Researcher: The target is ribosome-binding factor A from the Parcubacteria group. Its sequence is MKHRAEKLSSLIREEAALFLEMHADIPPGVLCTVTQVALSADGRYADVFISIFPTTRVGVFLNKFKTWQHEFNVYAKEALRLKHIPAVRFKLDDALLKQERIEKLLEGGGK

The starting design is an 80-residue minibinder: EPLVLPHAKNAEQAQELLEIFARDFRRFIARARRNPGEGSEEELREAEEFLERLERQLEAYRADPEGREETFRAWQRAAQ

Backbone model:
């Protein structure tokens, strides 16, 4: 049902944001933002998109996504108390990277 | 210079994403100011500039709700 899927996406987004803030080992000076949760059509998977600032730190944190994904899947079973929670996959949201690329192109041509 | 949100399909989604980013950057900046020395001053300035652009885009959407879809499409075309 569309309403139930929207509620589940909101719950996963909220808990993933809390998890990153409270339980991930994010160093000071780095911001991770959960921007979108996309549920698979069959409800088995939830793709959680994460944006990283500053963009120079993206490569370091992509290596951490698999560990965070595993830990979050364990955490979410307890936090959400749902019988059938989707398997969560953490993915990069590249909006800030694309914006930085556009700005660099404008600087390079902006004489 | 509007931020391009490649995963947003319409103005409503774009505005929601901008609101999420703005909220998170406000909290990040507030924390960085309370804890000087934990991050770089350059990165703090970049975050402040980014937030200012986010809020300007949000103001544009909020000021003209009936025109925001046209605004969204214009901003998406400028990024192509």
């Amino acid at each position: 049902m569309k309403h139930r899927a929207e509620k589940l996406s909101s719950l996963i987004r909220e808990e993933a944001a809390l998890f990153l803030e409270m339980h991930a080992d994010i160093p000071p000076g780095v911001l991770c933002t959960v921007t979108q949760v996309a549920l698979s059509a069959d409800g088995r998977y939830a793709d959680v998109f994460i944006s990283i600032f500053p963009t120079t730190r993206v490569g370091v944190f992509l290596n951490k996504f698999k560990t965070w994904q595993h830990e979050f899947n364990v955490y979410a079973k307890e936090a959400l108390r749902l019988k059938h929670i989707p398997a969560v996959r953490f993915k990069l949201d590249d909006a800030l990277l694309k914006q930085e690329r556009i700005e660099k192109l404008l600087e390079g041509g902006g004489k | 210079e509007p931020l391009v949100l490649p995963h947003a399909k319409n103005a409503e989604q774009a505005q929601e994403l901008l609101e999420i980013f703005a909220r998170d950057f406000r909290r990040f900046i507030a924390r960085a100011r309370r804890n000087p020395g934990e991050g770089s001053e350059e990165e703090l300035r970049e975050a402040e500039e980014f937030l200012e652009r986010l809020e300007r885009q949000l103001e544009a959407y909020r000021a003209d709700p009936e025109g925001r879809e046209e605004t969204f499409r214009a901003w998406q075309r400028a990024a192509q």

Where does it sit?

Modeller: It lies across the target's strands, over Leu31, Thr33, Thr35 and Phe53, and reaches a helix bearing Leu96. The binder uses its opening loop and first two helices. All structures and outcomes here are computed predictions, not measurements.

Researcher: The first candidate changes binder proline 6 to tyrosine and aspartate 24 to tyrosine. How does it fare?

Modeller: It ranks far lower, so the starting design remains the parent sequence. Pro6, in the opening loop, rests on target Ala95 and Lys98, while Asp24, in the first helix, touches target Leu31 and hydrogen-bonds to Thr33. The variant cannot be placed reliably, and neither mutation can be blamed alone.

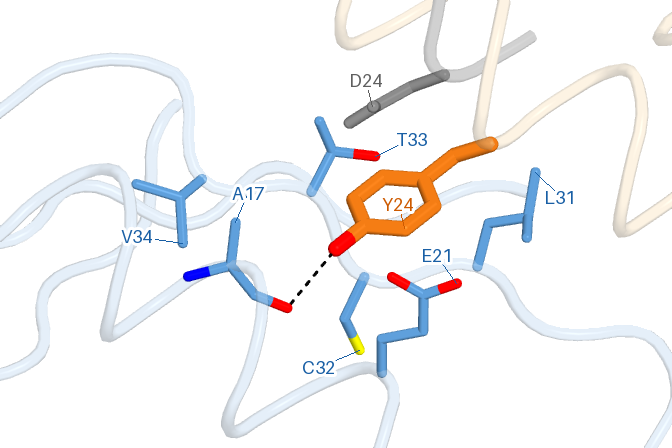
Aspartate 24 to tyrosine, with the old side chain gray, the new one orange, and target residues including Leu31 and Thr33 blue. Throughout, dashed lines are the polar contacts of just the one model drawn; only those that persist from model to model count as bonds in the text.

Researcher: What about aspartate 24 to lysine on its own?

Modeller: That is expected to reduce affinity. Lysine still lies against target Leu31 and Thr33 but loses the hydrogen bond. A carboxylate can accept a bond from threonine's hydroxyl and a charged amine cannot, which may contribute.

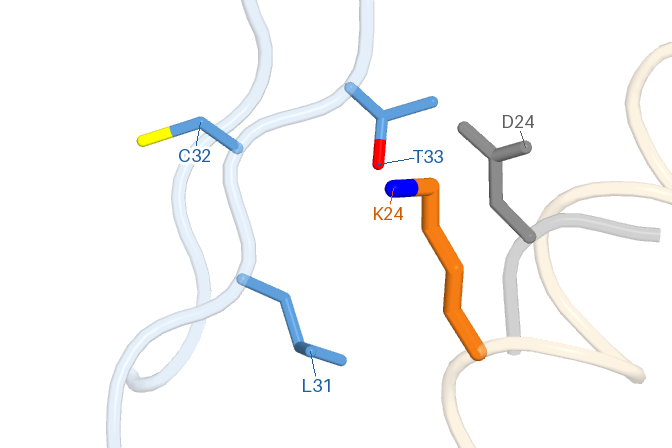
Aspartate 24 to lysine, beside target Leu31, Cys32 and Thr33.

Researcher: And aspartate 24 to arginine?

Modeller: It ranks lower, so Asp24 stays. Arginine keeps the contact with target Leu31, forms a salt bridge with Glu21 and hydrogen-bonds to the backbone of Cys32. Those gains apparently do not replace the short aspartate's fit against target Thr33.

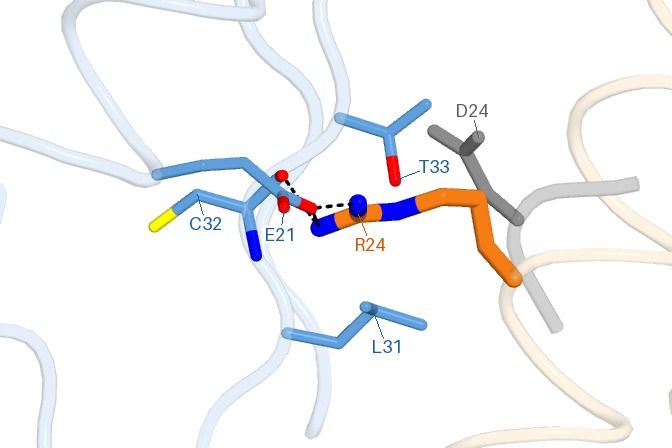
Aspartate 24 to arginine, with target Glu21, Leu31, Cys32 and Thr33.

Researcher: Earlier in that helix, what does leucine 17 to glutamine do?

Modeller: It is predicted to boost binding and enters the parent sequence. Leucine rests on target Thr35, whereas glutamine only grazes Thr35 and Gln36. The benefit may lie in the binder's opening loop, where Leu3 gains contact with target Ala95 and Leu96, and His7 gains a backbone hydrogen bond to target Gln36.

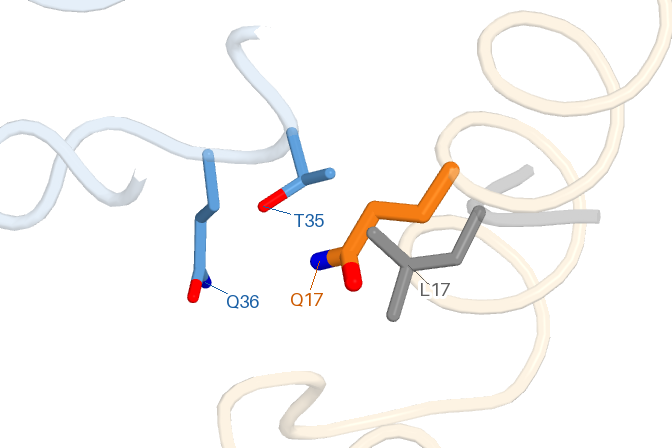
Leucine 17 to glutamine, near target Thr35 and Gln36.

Researcher: How does glutamine 17 to methionine compare?

Modeller: It ranks about level, and Gln17 is retained. The flexible, nonpolar methionine settles against target Thr35 and Gln36 more fully than glutamine, so closer packing here seems to offer little.

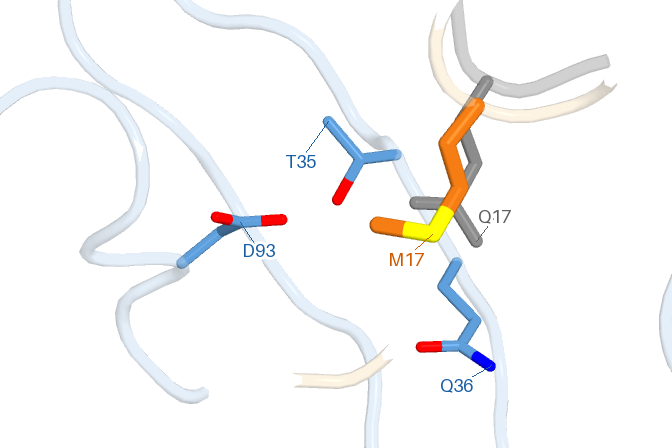
Glutamine 17 to methionine, with target Thr35, Gln36 and Asp93.

Researcher: What happens with alanine 8 to methionine, in the opening loop?

Modeller: The calculation strongly disfavors it, and it is dropped. Ala8 has no consistent contact with the target, and the variant has no dependable bound arrangement. The loop may lack room for a long side chain, but the contacts do not explain the result.

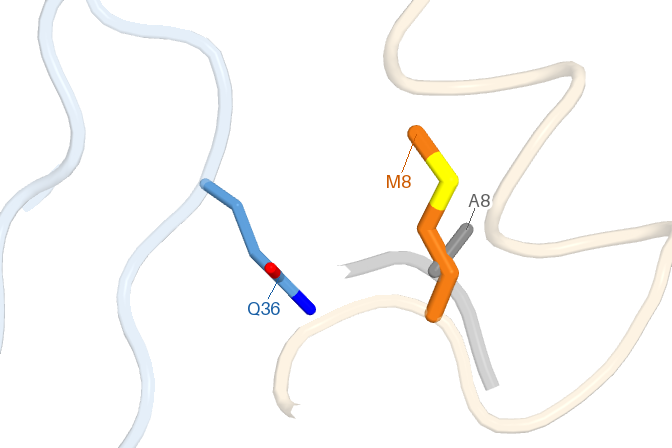
Alanine 8 to methionine near target Gln36, with the variant laid onto the earlier design's pose.

Researcher: And isoleucine 20 to threonine, in the first helix?

Modeller: This candidate is expected to be a much weaker binder, so Ile20 stays. Isoleucine lightly brushes target Arg13, Thr33, Val34 and Thr35, while threonine brushes only Thr33 and Val34. Such faint contacts hardly account for the drop. Threonine's polarity or lower helix propensity could play a part.

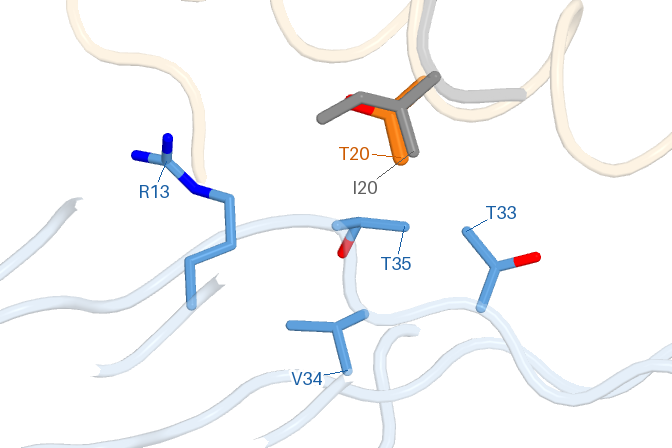
Isoleucine 20 to threonine, among target Arg13, Thr33, Val34 and Thr35.

Researcher: What about glycine 39 to valine, in the loop after that helix?

Modeller: It is expected to enhance affinity and is carried forward. Glycine has no steady partner, but valine reaches target Gly29, and binder Phe25 gains contact with target Leu96. Valine may add a little nonpolar packing while restricting a flexible loop.

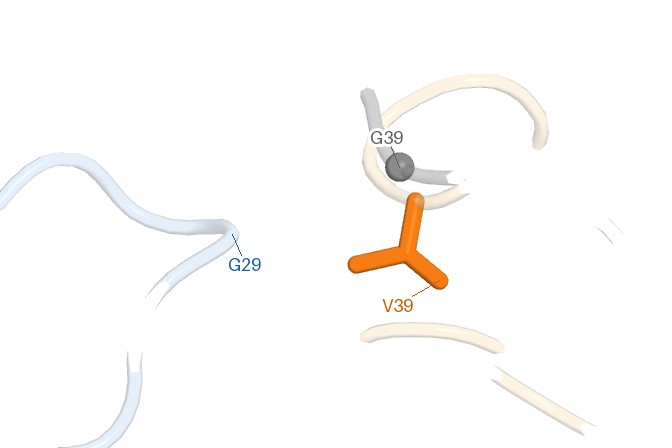
Glycine 39 to valine, beside target Gly29.

Researcher: How does binder phenylalanine 21 to valine fare?

Modeller: It is predicted to diminish binding and is set aside. From the first helix, the ring spans target Thr33, Thr35, Ser51 and Leu96, and valine retains only Leu96. It is probably too short to bridge the target's strands and helix. A new salt bridge from binder Glu16 to target Arg13 does not make up the difference.

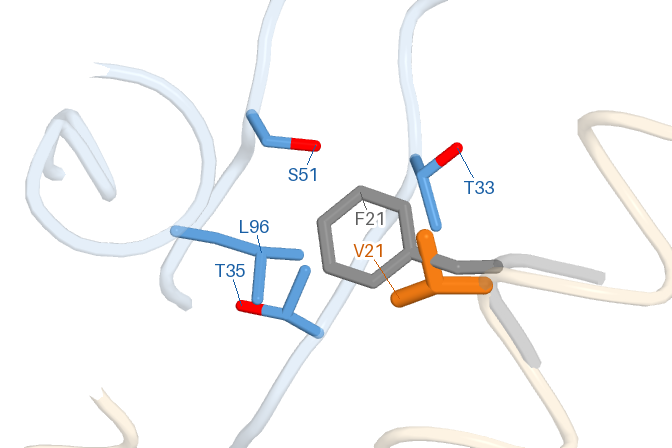
Phenylalanine 21 to valine, with target Thr33, Thr35, Ser51 and Leu96.

Researcher: Further along the same helix, what about phenylalanine 28 to isoleucine?

Modeller: That ranks far lower, leaving the parent sequence unchanged. Phe28 covers target Gly29, Val30, Leu31 and Phe53, and with isoleucine the binder's placement becomes uncertain. Hydrophobicity alone seems insufficient here, perhaps because a branched chain lacks the ring's reach and flat face.

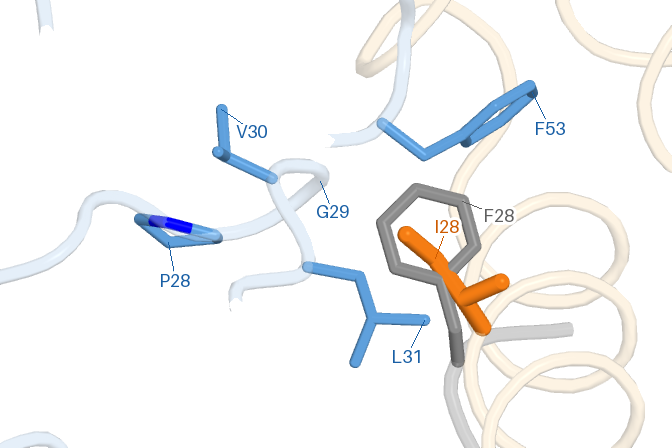
Phenylalanine 28 to isoleucine, near target Gly29, Val30, Leu31 and Phe53.

Researcher: Back in the opening loop, what does histidine 7 to tryptophan do?

Modeller: Predicted affinity is essentially unchanged, and His7 stays. Histidine touches target Phe49 and makes a backbone hydrogen bond to Gln36. Tryptophan instead lies against target Thr35 and Gln36 and hydrogen-bonds to Asp93. With contacts also gained and lost elsewhere, it looks like an even trade.

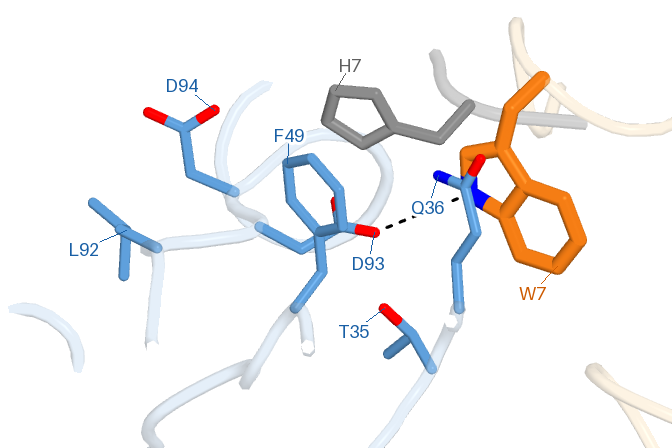
Histidine 7 to tryptophan, with target Thr35, Gln36, Phe49 and Asp93.

Researcher: And phenylalanine 25 to asparagine, in the first helix?

Modeller: It is expected to reduce affinity sharply and is not kept. The ring contacts target Leu31, Phe53 and Leu96, while the small, polar asparagine reaches only Leu31. Binder Phe21 also loses target Leu96, and binder Phe28 loses target Val30 and Phe53. This suggests that the rings support each other as a hydrophobic cluster.

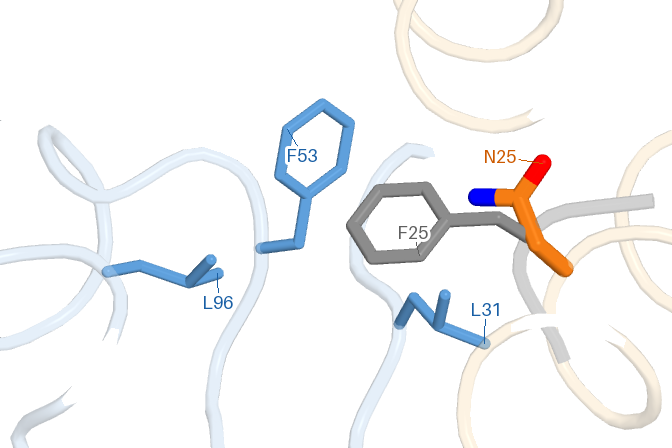
Phenylalanine 25 to asparagine, among target Leu31, Phe53 and Leu96.

Researcher: What about binder arginine 31 to tryptophan?

Modeller: The calculation has no clear preference, so Arg31 remains. Late in the first helix, arginine leans on target Pro28. Tryptophan covers target Gly29 too, but binder Phe28 loses target Val30 and binder Glu38 loses target Pro28, possibly cancelling the gain.

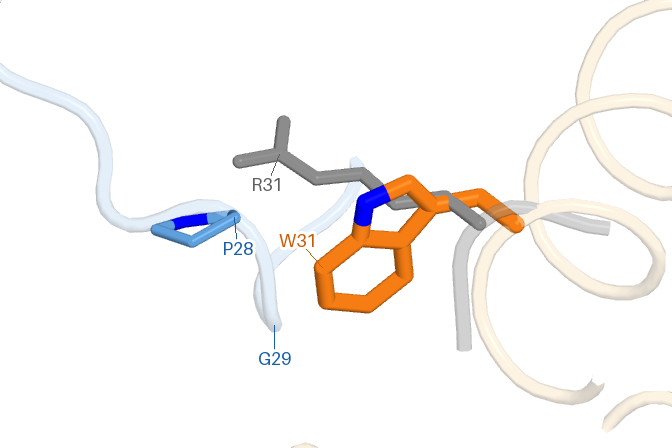
Arginine 31 to tryptophan, beside target Pro28 and Gly29.

Researcher: Suppose aspartate 24 to histidine comes with arginine 31 to phenylalanine?

Modeller: The pair is disfavored by the calculation, and neither is adopted. His24 keeps a hydrogen bond to target Thr33 but loses Leu31, while Phe31 touches target Pro28 as arginine does. That hydrogen bond alone may not reproduce what aspartate offers, though the effects of the two mutations cannot be separated.

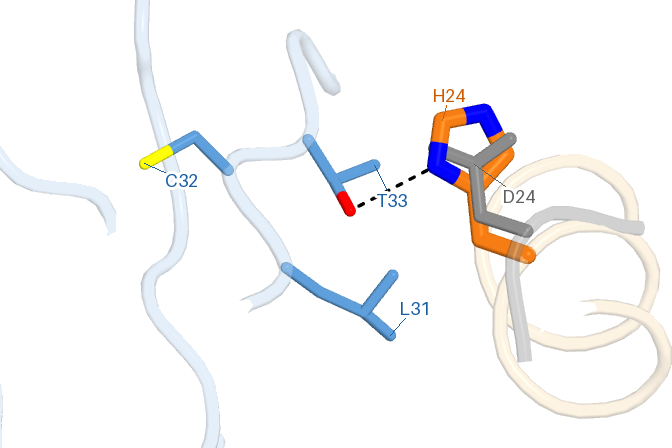
Aspartate 24 to histidine, with target Leu31, Cys32 and Thr33.

Researcher: In the second helix, how do glutamate 43 to threonine and phenylalanine 50 to isoleucine fare together?

Modeller: This candidate ranks higher and becomes the parent sequence. Glu43 touches target Pro54, whereas Thr43 meets target Phe53. Ile50 keeps the old ring's contact with target Phe53 but gives up Leu96. Compact, uncharged side chains may fit better around the target's ring, but neither mutation can take the credit alone.

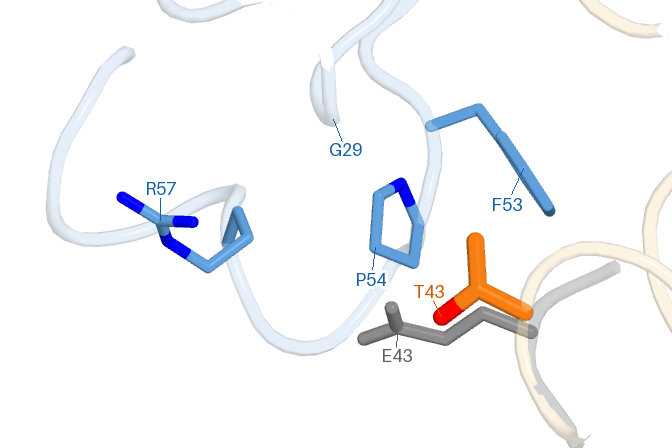
Glutamate 43 to threonine, near target Phe53, Pro54 and Arg57.

Researcher: What does binder phenylalanine 28 to asparagine do in that background?

Modeller: It is predicted to diminish binding greatly and is dropped. Asparagine trades the ring's packing for hydrogen bonds to target Thr33 and the Cys32 backbone. The binder shifts, and its Asp24 loses target Leu31 and Thr33. Polar bonds seem a poor substitute for covering this nonpolar patch.

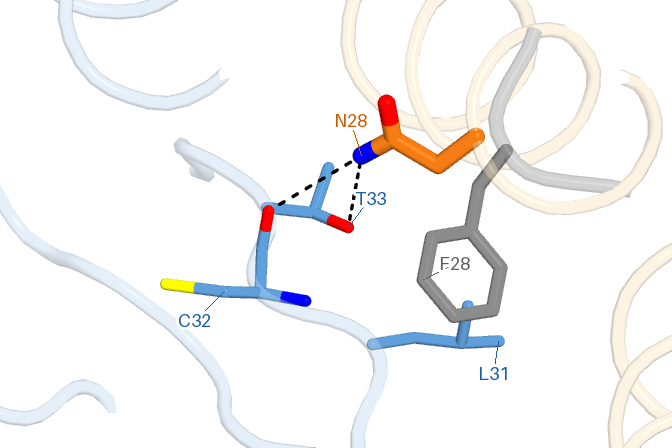
Phenylalanine 28 to asparagine near target Leu31, Cys32 and Thr33, with the old binder laid onto the new pose.

Researcher: And phenylalanine 28 to arginine?

Modeller: A far weaker binder is expected, so Phe28 stays. Arginine only skims target Glu21, Ile26, Leu31, Cys32 and Thr33. The binder again moves, and its Asp24 loses target Leu31. Arginine has length, but its flexible, charged chain apparently cannot pack as the ring does.

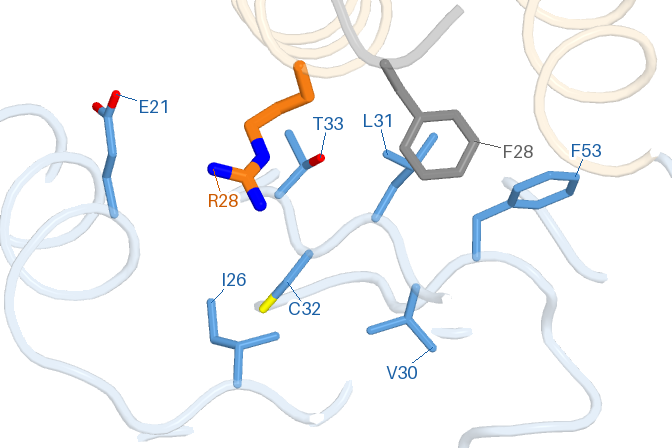
Phenylalanine 28 to arginine, with target Glu21, Ile26, Leu31 and Phe53.

Researcher: What about leucine 3 to valine together with glutamine 17 to glycine?

Modeller: They rank about the same as the parent sequence, which is retained. In the opening loop, Leu3 nestles against target Ala95, Leu96 and Gln99, which valine scarcely reaches. Gly17, like glutamine, only grazes target Thr35 and Gln36, and binder Leu5 gains contact with Thr35. Both positions may be tolerant, although opposing effects could cancel.

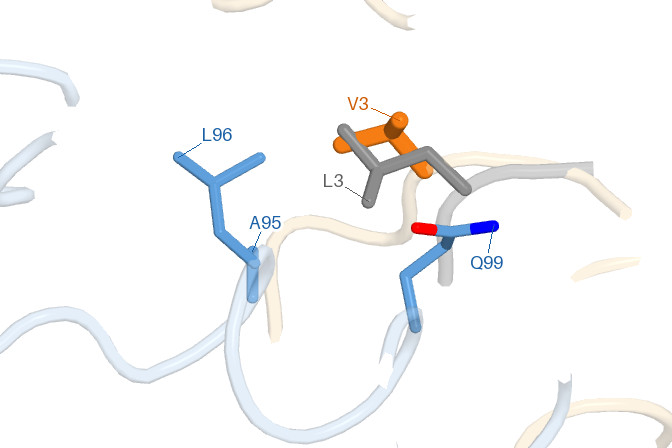
Leucine 3 to valine, beside target Ala95, Leu96 and Gln99.

Researcher: Which candidate ranks highest overall?

Modeller: The one combining leucine 17 to glutamine, glycine 39 to valine, glutamate 43 to threonine and phenylalanine 50 to isoleucine. It ranks far higher than the start, and its interface is predicted with confidence. Its sequence is EPLVLPHAKNAEQAQEQLEIFARDFRRFIARARRNPGEVSEETLREAEEILERLERQLEAYRADPEGREETFRAWQRAAQ

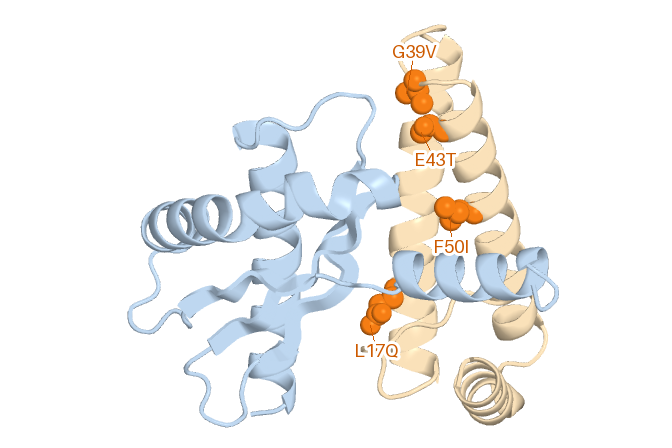
The whole final complex, with the target pale blue, the binder pale orange, and side chains that differ from the start as orange spheres.

Researcher: So what does this target want from a binder?

Modeller: The predictions favor a row of aromatic rings on the binder's first helix. Phe21 bridges the target's strands and Leu96, while Phe25 and Phe28 cover target Leu31 and Phe53. Beside them, they favor a short, acidic Asp24 bonded to target Thr33, and a nonpolar Ile20.

Around that core, the calculation prefers glutamine or methionine to leucine at binder position 17, valine to glycine at 39, and Thr43 with Ile50 as a pair against target Phe53. Tryptophan at binder position 7 or 31 brings no predicted advantage.

The predictions argue against replacing the first helix's rings with smaller or polar side chains, putting a long basic residue at binder position 24, or introducing threonine at 20 or methionine at 8. In these candidates, new hydrogen bonds and salt bridges are not expected to compensate for losing the central aromatic packing.